A phenylalanine sits on a strand near the start of the target chain, where a binder can pair with the backbone and fold a helix over the aromatic ring. The target is a head-tail connector protein from Maritalea, possibly a single domain of it, and the binder is a 64-residue minibinder.

Target sequence: MTSFLLTGPALEPISLDDAKTFLRVSDVVDDQLISTLIAAARVHVETLTRRAMITQIWRKVLDSWPLNNQVELPLGPFQNLVAVRVFDGDGNPTLLPLTQFVGEDQTAPARIILPRTINGQPNLRVNAAIEIDYQVGFGTGPDDVPEDLKQSLLTLIGHWYQHREAVVMAGSGAIVPLGFDQLIAPYKVMNL

Starting binder: MSFAEELLKELRKRFGDGVKIVPNPGSDEDADDFIVYSPDLSEEEKEEFMEIYRKVKEEYLKRR

Structure prediction before any mutation:
């Protein structure tokens, strides 16, 4: 089961100005580098926590409906369904009414509850027969993002900026600062 | 080559090196359980993306 980014976040959870303030940088010489580090830190933390910082749209692809009538969403926090689409043996799409699906976001991972009649659909194609588009994130702006997650981003940005030659040589995400794991631990998905 | 590696290769041919595949945390055995980052795609490009995904998966499953 594979998930795809459809629409990325409209802005970063850490602004360039806030990152520069944290780094004690006053000129513009490293603005492009710092902007790159902000985006890299965001993707890194989103990957580890499966929590989208800023509102974004993802697609989950299934070959068939699960037998327990529940679809786990690999990313949260869940906001709403955008579209549910099925494909028949000829590859013809059908949009399913969203009102028949129930989103549960009080658990990690979030789940979509399927109607009992979901397996009454026509013959689905063999693979990639189901597309579920869903919106996730803490909200549309940095003030919606939990402060400990924002601090984890700043910690990564600071570490990578101070060691920027090492990061370039070793690749992004290879080195994390002391204490980073404690900042993100409350958001990690259990039992994985 | 794993499915993720074959998929990444084919997606990068069409959409460039901005495409990245990231495994799901805590599920190291499930080669089909991953996340794909892409650049912003037009609606036509999203359809092409899904067609590439389907074709690569179909060919991969035939070899197993």
């Amino acid at each position: 089961m594979t998930s795809f980014l459809l629409t990325g976040p409209a802005l970063e959870p850490i602004s360039l100005d806030d990152a520069k303030t944290f780094l004690r940088v006053s000129d513009v010489v490293d603005d492009q580098l710092i902007s790159t580090l902000i985006a890299a830190a965001r993707v890194h933390v989103e990957t580890l926590t499966r929590r989208a910082m800023i509102t974004q749209i993802w697609r989950k692809v299934l070959d068939s409906w699960p037998l327990n009538n529940q679809v786990e969403l690999p990313l949260g926090p869940f906001q709403n369904l955008v579209a549910v689409r099925v494909f028949d043996g000829d590859g013809n799409p059908t949009l399913l009414p969203l009102t028949q699906f129930v989103g549960e976001d009080q658990t990690a991972p979030a789940r979509i509850i399927l109607p009992r009649t979901i397996n009454g659909q026509p013959n689905l194609r063999v693979n990639a027969a189901i597309e579920i588009d869903y919106q996730v994130g803490f909200g549309t702006g940095p003030d919606d993002v939990p402060e400990d997650l924002k601090q984890s981003l700043l910690t990564l940005i600071g570490h990578w900026y101070q060691h920027r030659e090492a990061v370039v040589m070793a690749g992004s995400g290879a080195i994390v600062p002391l204490g980073f794991d404690q900042l993100i631990a409350p958001y990690k998905v259990m039992n994985l | 080559m794993s499915f993720a590696e074959e998929l990444l290769k084919e997606l990068r041919k069409r959409f460039g090196d901005g495409v990245k595949i990231v495994p799901n945390p805590g599920s190291d055995e499930d080669a089909d359980d991953f996340i794909v980052y892409s650049p912003d795609l037009s609606e036509e490009e999203k359809e092409e993306f899904m067609e590439i995904y389907r074709k690569v998966k179909e060919e991969y499953l035939k070899r197993r």

Every structure here is a prediction, and every verdict on binding is computed from those structures, not measured.

The binder's second strand pairs with target Ser3 and Leu5, while its second helix covers that phenylalanine, Phe4, and reaches toward Arg125 and Ala128. Each round makes one change to the reference, meaning the best design so far.

## Round 1: V36M

Binder Val36, in the pairing strand, forms backbone hydrogen bonds with target Ser3 and Leu5 and rests against Phe4. With V36M, predicted binding moves upward, and the change is carried forward.

Methionine keeps the same contacts. Elsewhere, binder Tyr37 gains a hydrogen bond to target Glu46, and binder Tyr53 meets target Val61. Any benefit may come from these indirect adjustments.

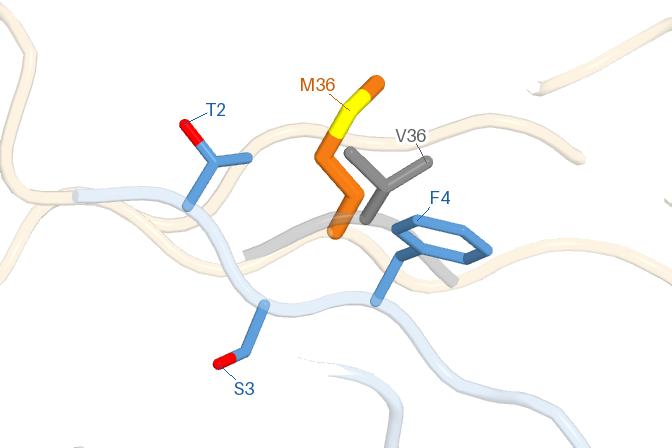
V36M beside target Thr2, Ser3 and Phe4, with the old side chain gray, the new one orange and target residues blue. Only one of the repeated predictions is pictured each time, with dashes for its possible hydrogen bonds; the text counts only contacts that most of the models share.

## Round 2: I35Q

Next door, binder Ile35 lies against target Trp58, Pro74 and Leu75. Carrying I35Q, the binder is predicted to bind better than the reference, and takes its place.

Of those partners, Gln35 keeps only Trp58. Binder Asp32 and Met36 pick up contacts with target Thr2, and binder Met50 with Arg59, while the binder's first strand and following loop lose contacts with Thr47 and Arg50. Glutamine may suit a partly exposed spot, though the contacts give no clear explanation.

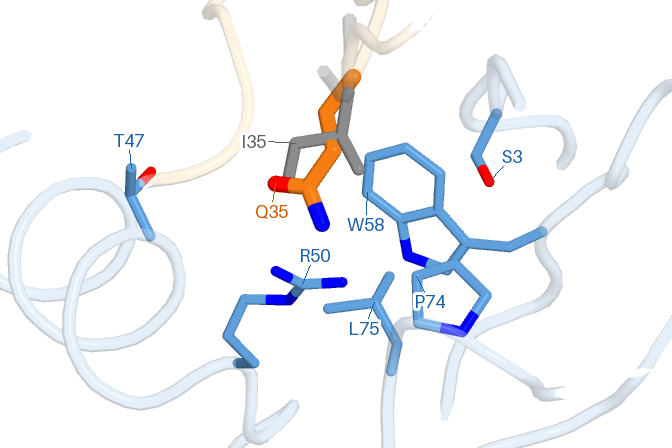
I35Q among target Ser3, Trp58, Pro74 and Leu75.

## Round 3: S38N

Binder Ser38, in the loop after the pairing strand, only grazes target Phe4. For modelled binding, S38N is detrimental, so serine stays.

Asparagine adds a hydrogen bond to the backbone of target Leu5, while binder Asp32 loses a backbone bond to Thr2. A new hydrogen bond must repay the cost of displacing water, and this one may not.

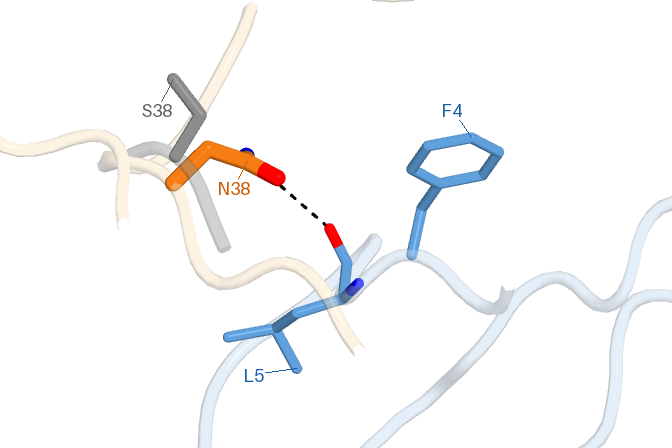
S38N near target Phe4 and Leu5.

## Round 4: F49M

From the second helix, binder Phe49 presses on target Phe4. As far as predicted binding goes, F49M is beneficial, and it joins V36M and I35Q in the reference.

Met49 still touches Phe4. Binder Val22 regains target Thr47 and binder Tyr53 regains Val61, although some contacts with Thr2 and Leu5 disappear. Removing a rigid ring may let the helix settle more comfortably.

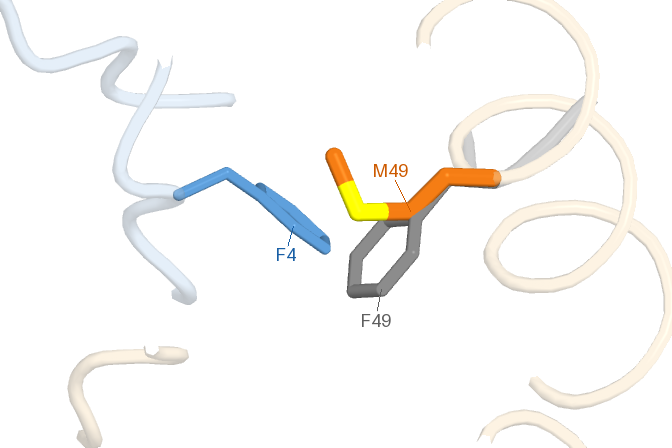
F49M against target Phe4.

## Round 5: F34Q

Binder Phe34 pairs its backbone with target Ser3 and leans on Thr2. Under F34Q, expected affinity goes down, and the change is dropped.

The backbone pairing survives, but the packing on Thr2 does not. The ring probably supplies nonpolar cover that glutamine cannot.

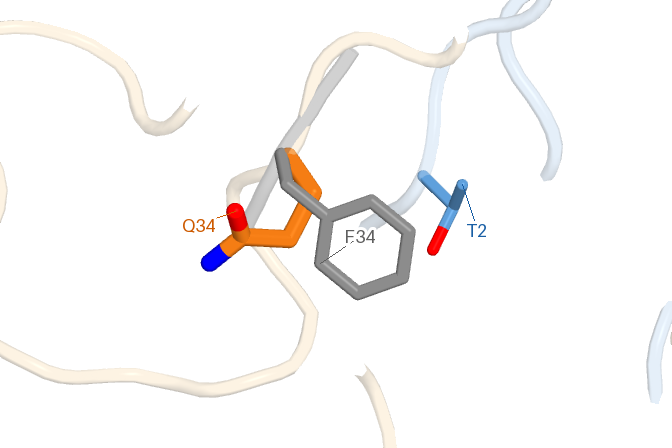
F34Q beside target Thr2.

## Round 6: Y53Q

Binder Tyr53, on the second helix, spans target Thr2, Phe4, Val61 and Ala128. Y53Q sends predicted binding downward, so tyrosine remains.

Gln53 reaches only Phe4, and a new contact between binder Leu7 and Phe4 does not make up the difference. A broad ring seems needed to bridge this patch.

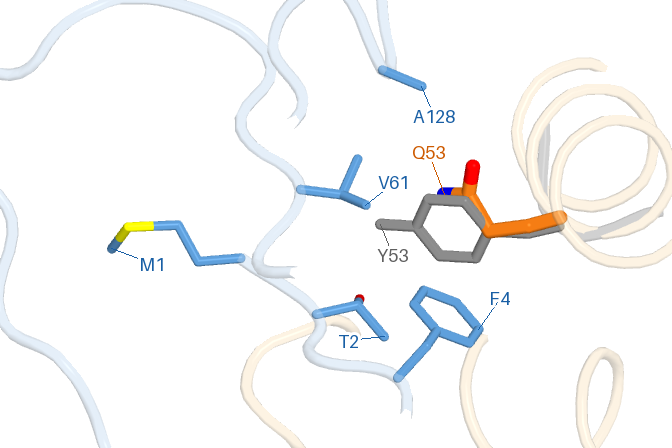
Y53Q with target Thr2, Phe4, Val61 and Ala128.

## Round 7: D32I

Binder Asp32, in the loop before the pairing strand, shares a backbone hydrogen bond with target Met1. The binder carrying D32I is predicted to bind worse than the reference and is set aside.

Ile32 keeps that bond and adds a backbone bond to Thr2, and other residues gain contacts too. These gains do not explain the decline. Aspartate may simply suit a loop near solvent better than a branched hydrophobic residue does.

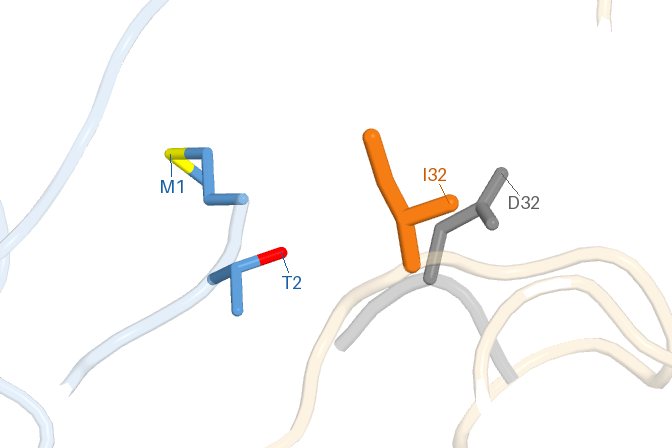
D32I near target Met1 and Thr2.

## Round 8: Y37L

At the other end of the pairing strand, binder Tyr37 nestles against target Val43 and Trp58. In the model, Y37L is detrimental to binding, and the reference stands.

Leucine holds Trp58 and touches Leu5 but no longer reaches Val43, on a target helix. Hydrophobicity alone appears insufficient without the ring's length and breadth.

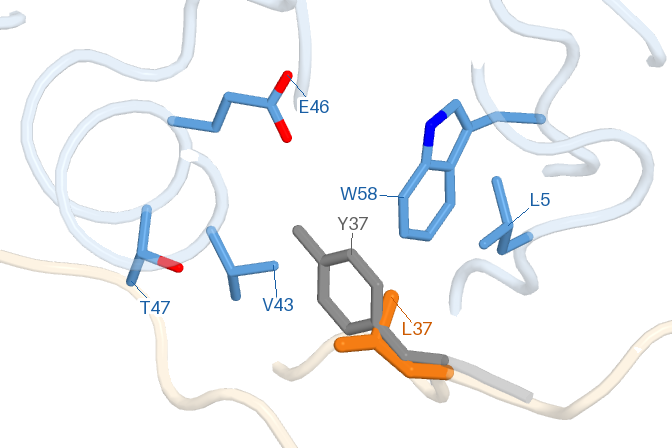
Y37L among target Leu5, Val43 and Trp58.

## Round 9: P25Y

Binder Pro25, in the loop after the first strand, rests on target Arg50. As far as computed binding goes, P25Y is neutral, and proline is retained.

Tyrosine only brushes Arg50, while binder Met50 gains contact with target Val61 and binder Tyr53 bonds to Thr2. An aromatic ring can stack on arginine, but this one seems poorly placed to do so.

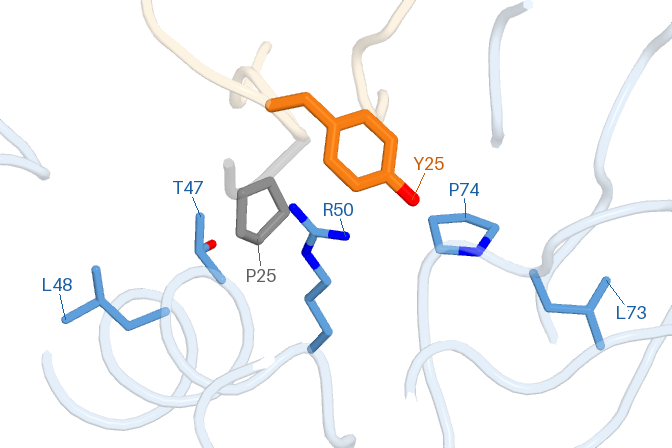
P25Y near target Thr47, Arg50 and Pro74.

## Round 10: Y37K

Binder Tyr37, still against target Val43 and Trp58, now becomes lysine. Under Y37K, predicted affinity falls sharply, and the change is discarded.

Lys37 keeps Trp58 but loses Val43, and binder Val22 loses target Thr47. Leucine also gave up Val43, so the steeper fall plausibly reflects placing a charge in a largely nonpolar spot.

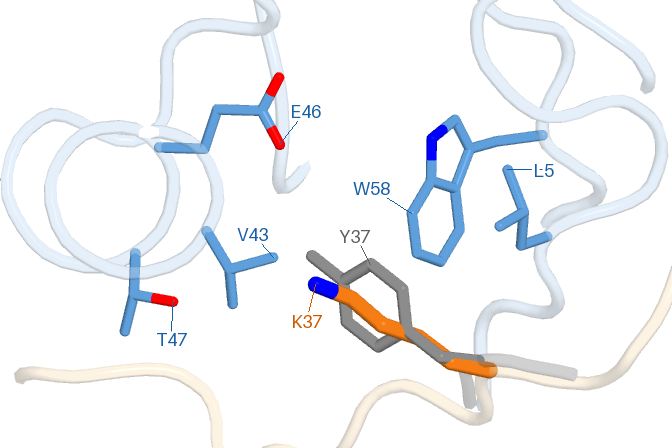
Y37K among target Leu5, Val43, Glu46 and Trp58.

## Round 11: M50S

Binder Met50 extends from the second helix onto target Phe4 and Arg59. With M50S, the predicted direction for binding is downward, so methionine stays.

Serine forms hydrogen bonds with target Arg59 and Glu131 but leaves Phe4. Binder Lys46 also loses its bond to the backbone of target Leu6, and binder Val22 slips off Thr47. The polar gains apparently cannot replace a long nonpolar side chain.

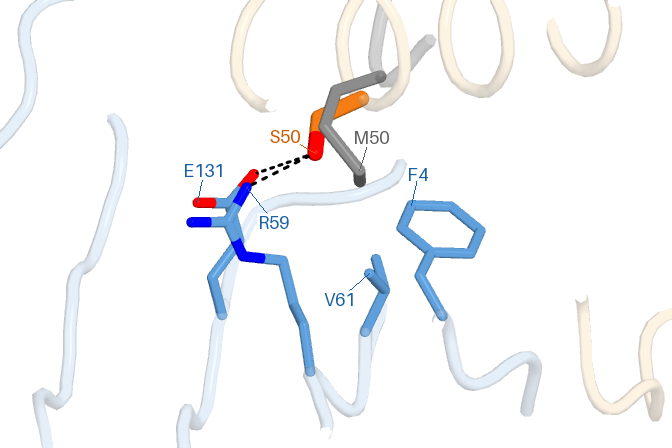
M50S with target Phe4, Arg59 and Glu131.

## Round 12: M36V

Binder Met36 pairs with target Ser3 and Leu5 and touches Phe4, and M36V restores the starting residue. Carrying it, the binder is expected to bind better than the reference, so valine is adopted alongside I35Q and F49M.

The contacts are unchanged and explain nothing here. Valine generally favors strands, yet methionine came out ahead in round 1. The preference may depend on the changes since made at binder positions 35 and 49, or it may reflect variability in the predictions.

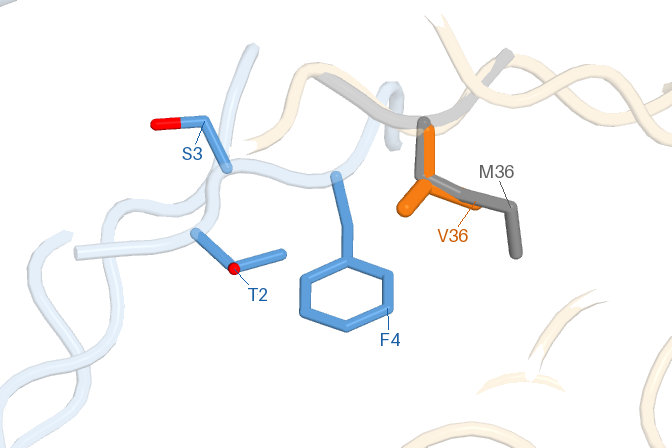
M36V beside target Thr2, Ser3 and Phe4.

## Round 13: P23F

In the reference, binder Pro23 on the first strand has no persistent contact with the target. For predicted binding, P23F is neutral and is not kept.

The phenylalanine barely reaches target Thr47. Binder Pro25 gains contact there, and hydrogen bonds around target Thr2 reshuffle. The ring probably sits too far out to matter.

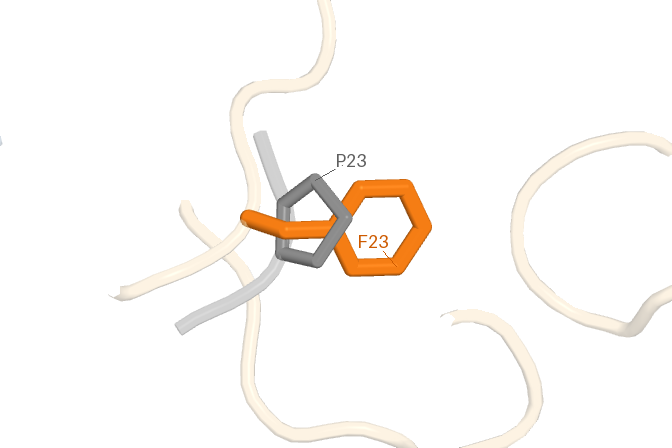
P23F, with no target residue close enough to be drawn.

## Round 14: L61M

Binder Leu61, near the end of the second helix, just skims target Asn127. As far as modelled binding goes, L61M makes little difference, so leucine stays.

Methionine makes no lasting target contact, consistent with a position at the fringe of the interface.

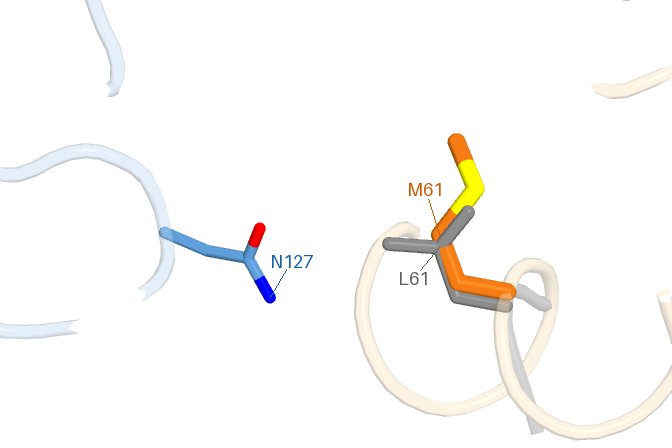
L61M near target Asn127.

## Round 15: M49G

Binder Met49 lies against target Phe4. Under M49G, predicted affinity holds steady, and the reference keeps methionine.

Glycine loses the Phe4 contact, while the neighborhoods of target Thr2 and Thr47 shift as in round 13. That suggests round 4 owed more to removing phenylalanine than to any grip supplied by methionine.

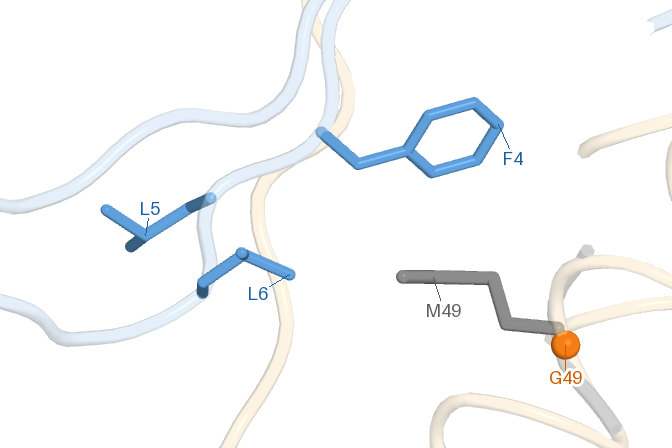
M49G near target Phe4, Leu5 and Leu6.

## The resulting design

The overall best is the design from round 12, which differs from the start by I35Q/F49M. It is predicted to bind far better than the start, and its interface is modelled with confidence. In this structure, binder Gln35 hydrogen-bonds to target Ser3 and touches Trp58 and Pro74.

Final binder: MSFAEELLKELRKRFGDGVKIVPNPGSDEDADDFQVYSPDLSEEEKEEMMEIYRKVKEEYLKRR

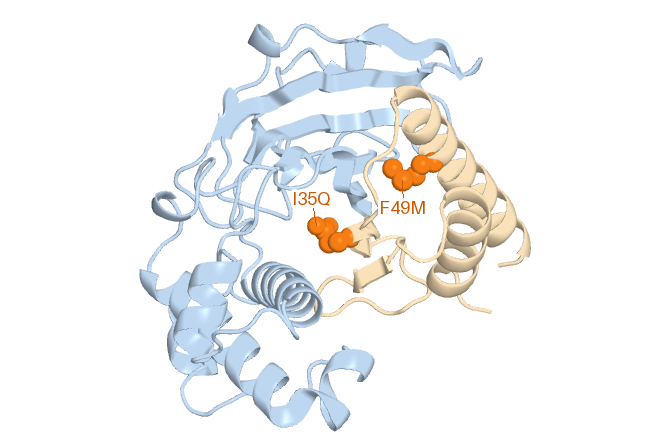
The whole final complex, with the target pale blue, the binder pale orange and the side chains that differ from the start as orange spheres.

## What this target wants

The predictions favor a binder strand paired with target Ser3 and Leu5, with a helix covering Phe4. Along the strand, they favor phenylalanine at binder position 34 against target Thr2, glutamine at 35 beside Trp58, and tyrosine at 37 bridging Val43 and Trp58. Valine and methionine both preserve the pairing at 36, with valine preferred in the final setting.

On the helix, they favor a long nonpolar side chain at binder position 50 and a broad aromatic ring at 53. Position 49 does better with methionine than phenylalanine and even tolerates glycine. Binder Lys57 forms a salt bridge with target Asp63, but its contribution is untested. The changes tried at binder positions 23, 25 and 61 have little effect.

Above all, the predictions argue against lysine at binder position 37. They also disfavor leucine there, trading the packing at 34, 50 or 53 for polar side chains, and placing isoleucine at 32 or asparagine at 38, even when new hydrogen bonds appear.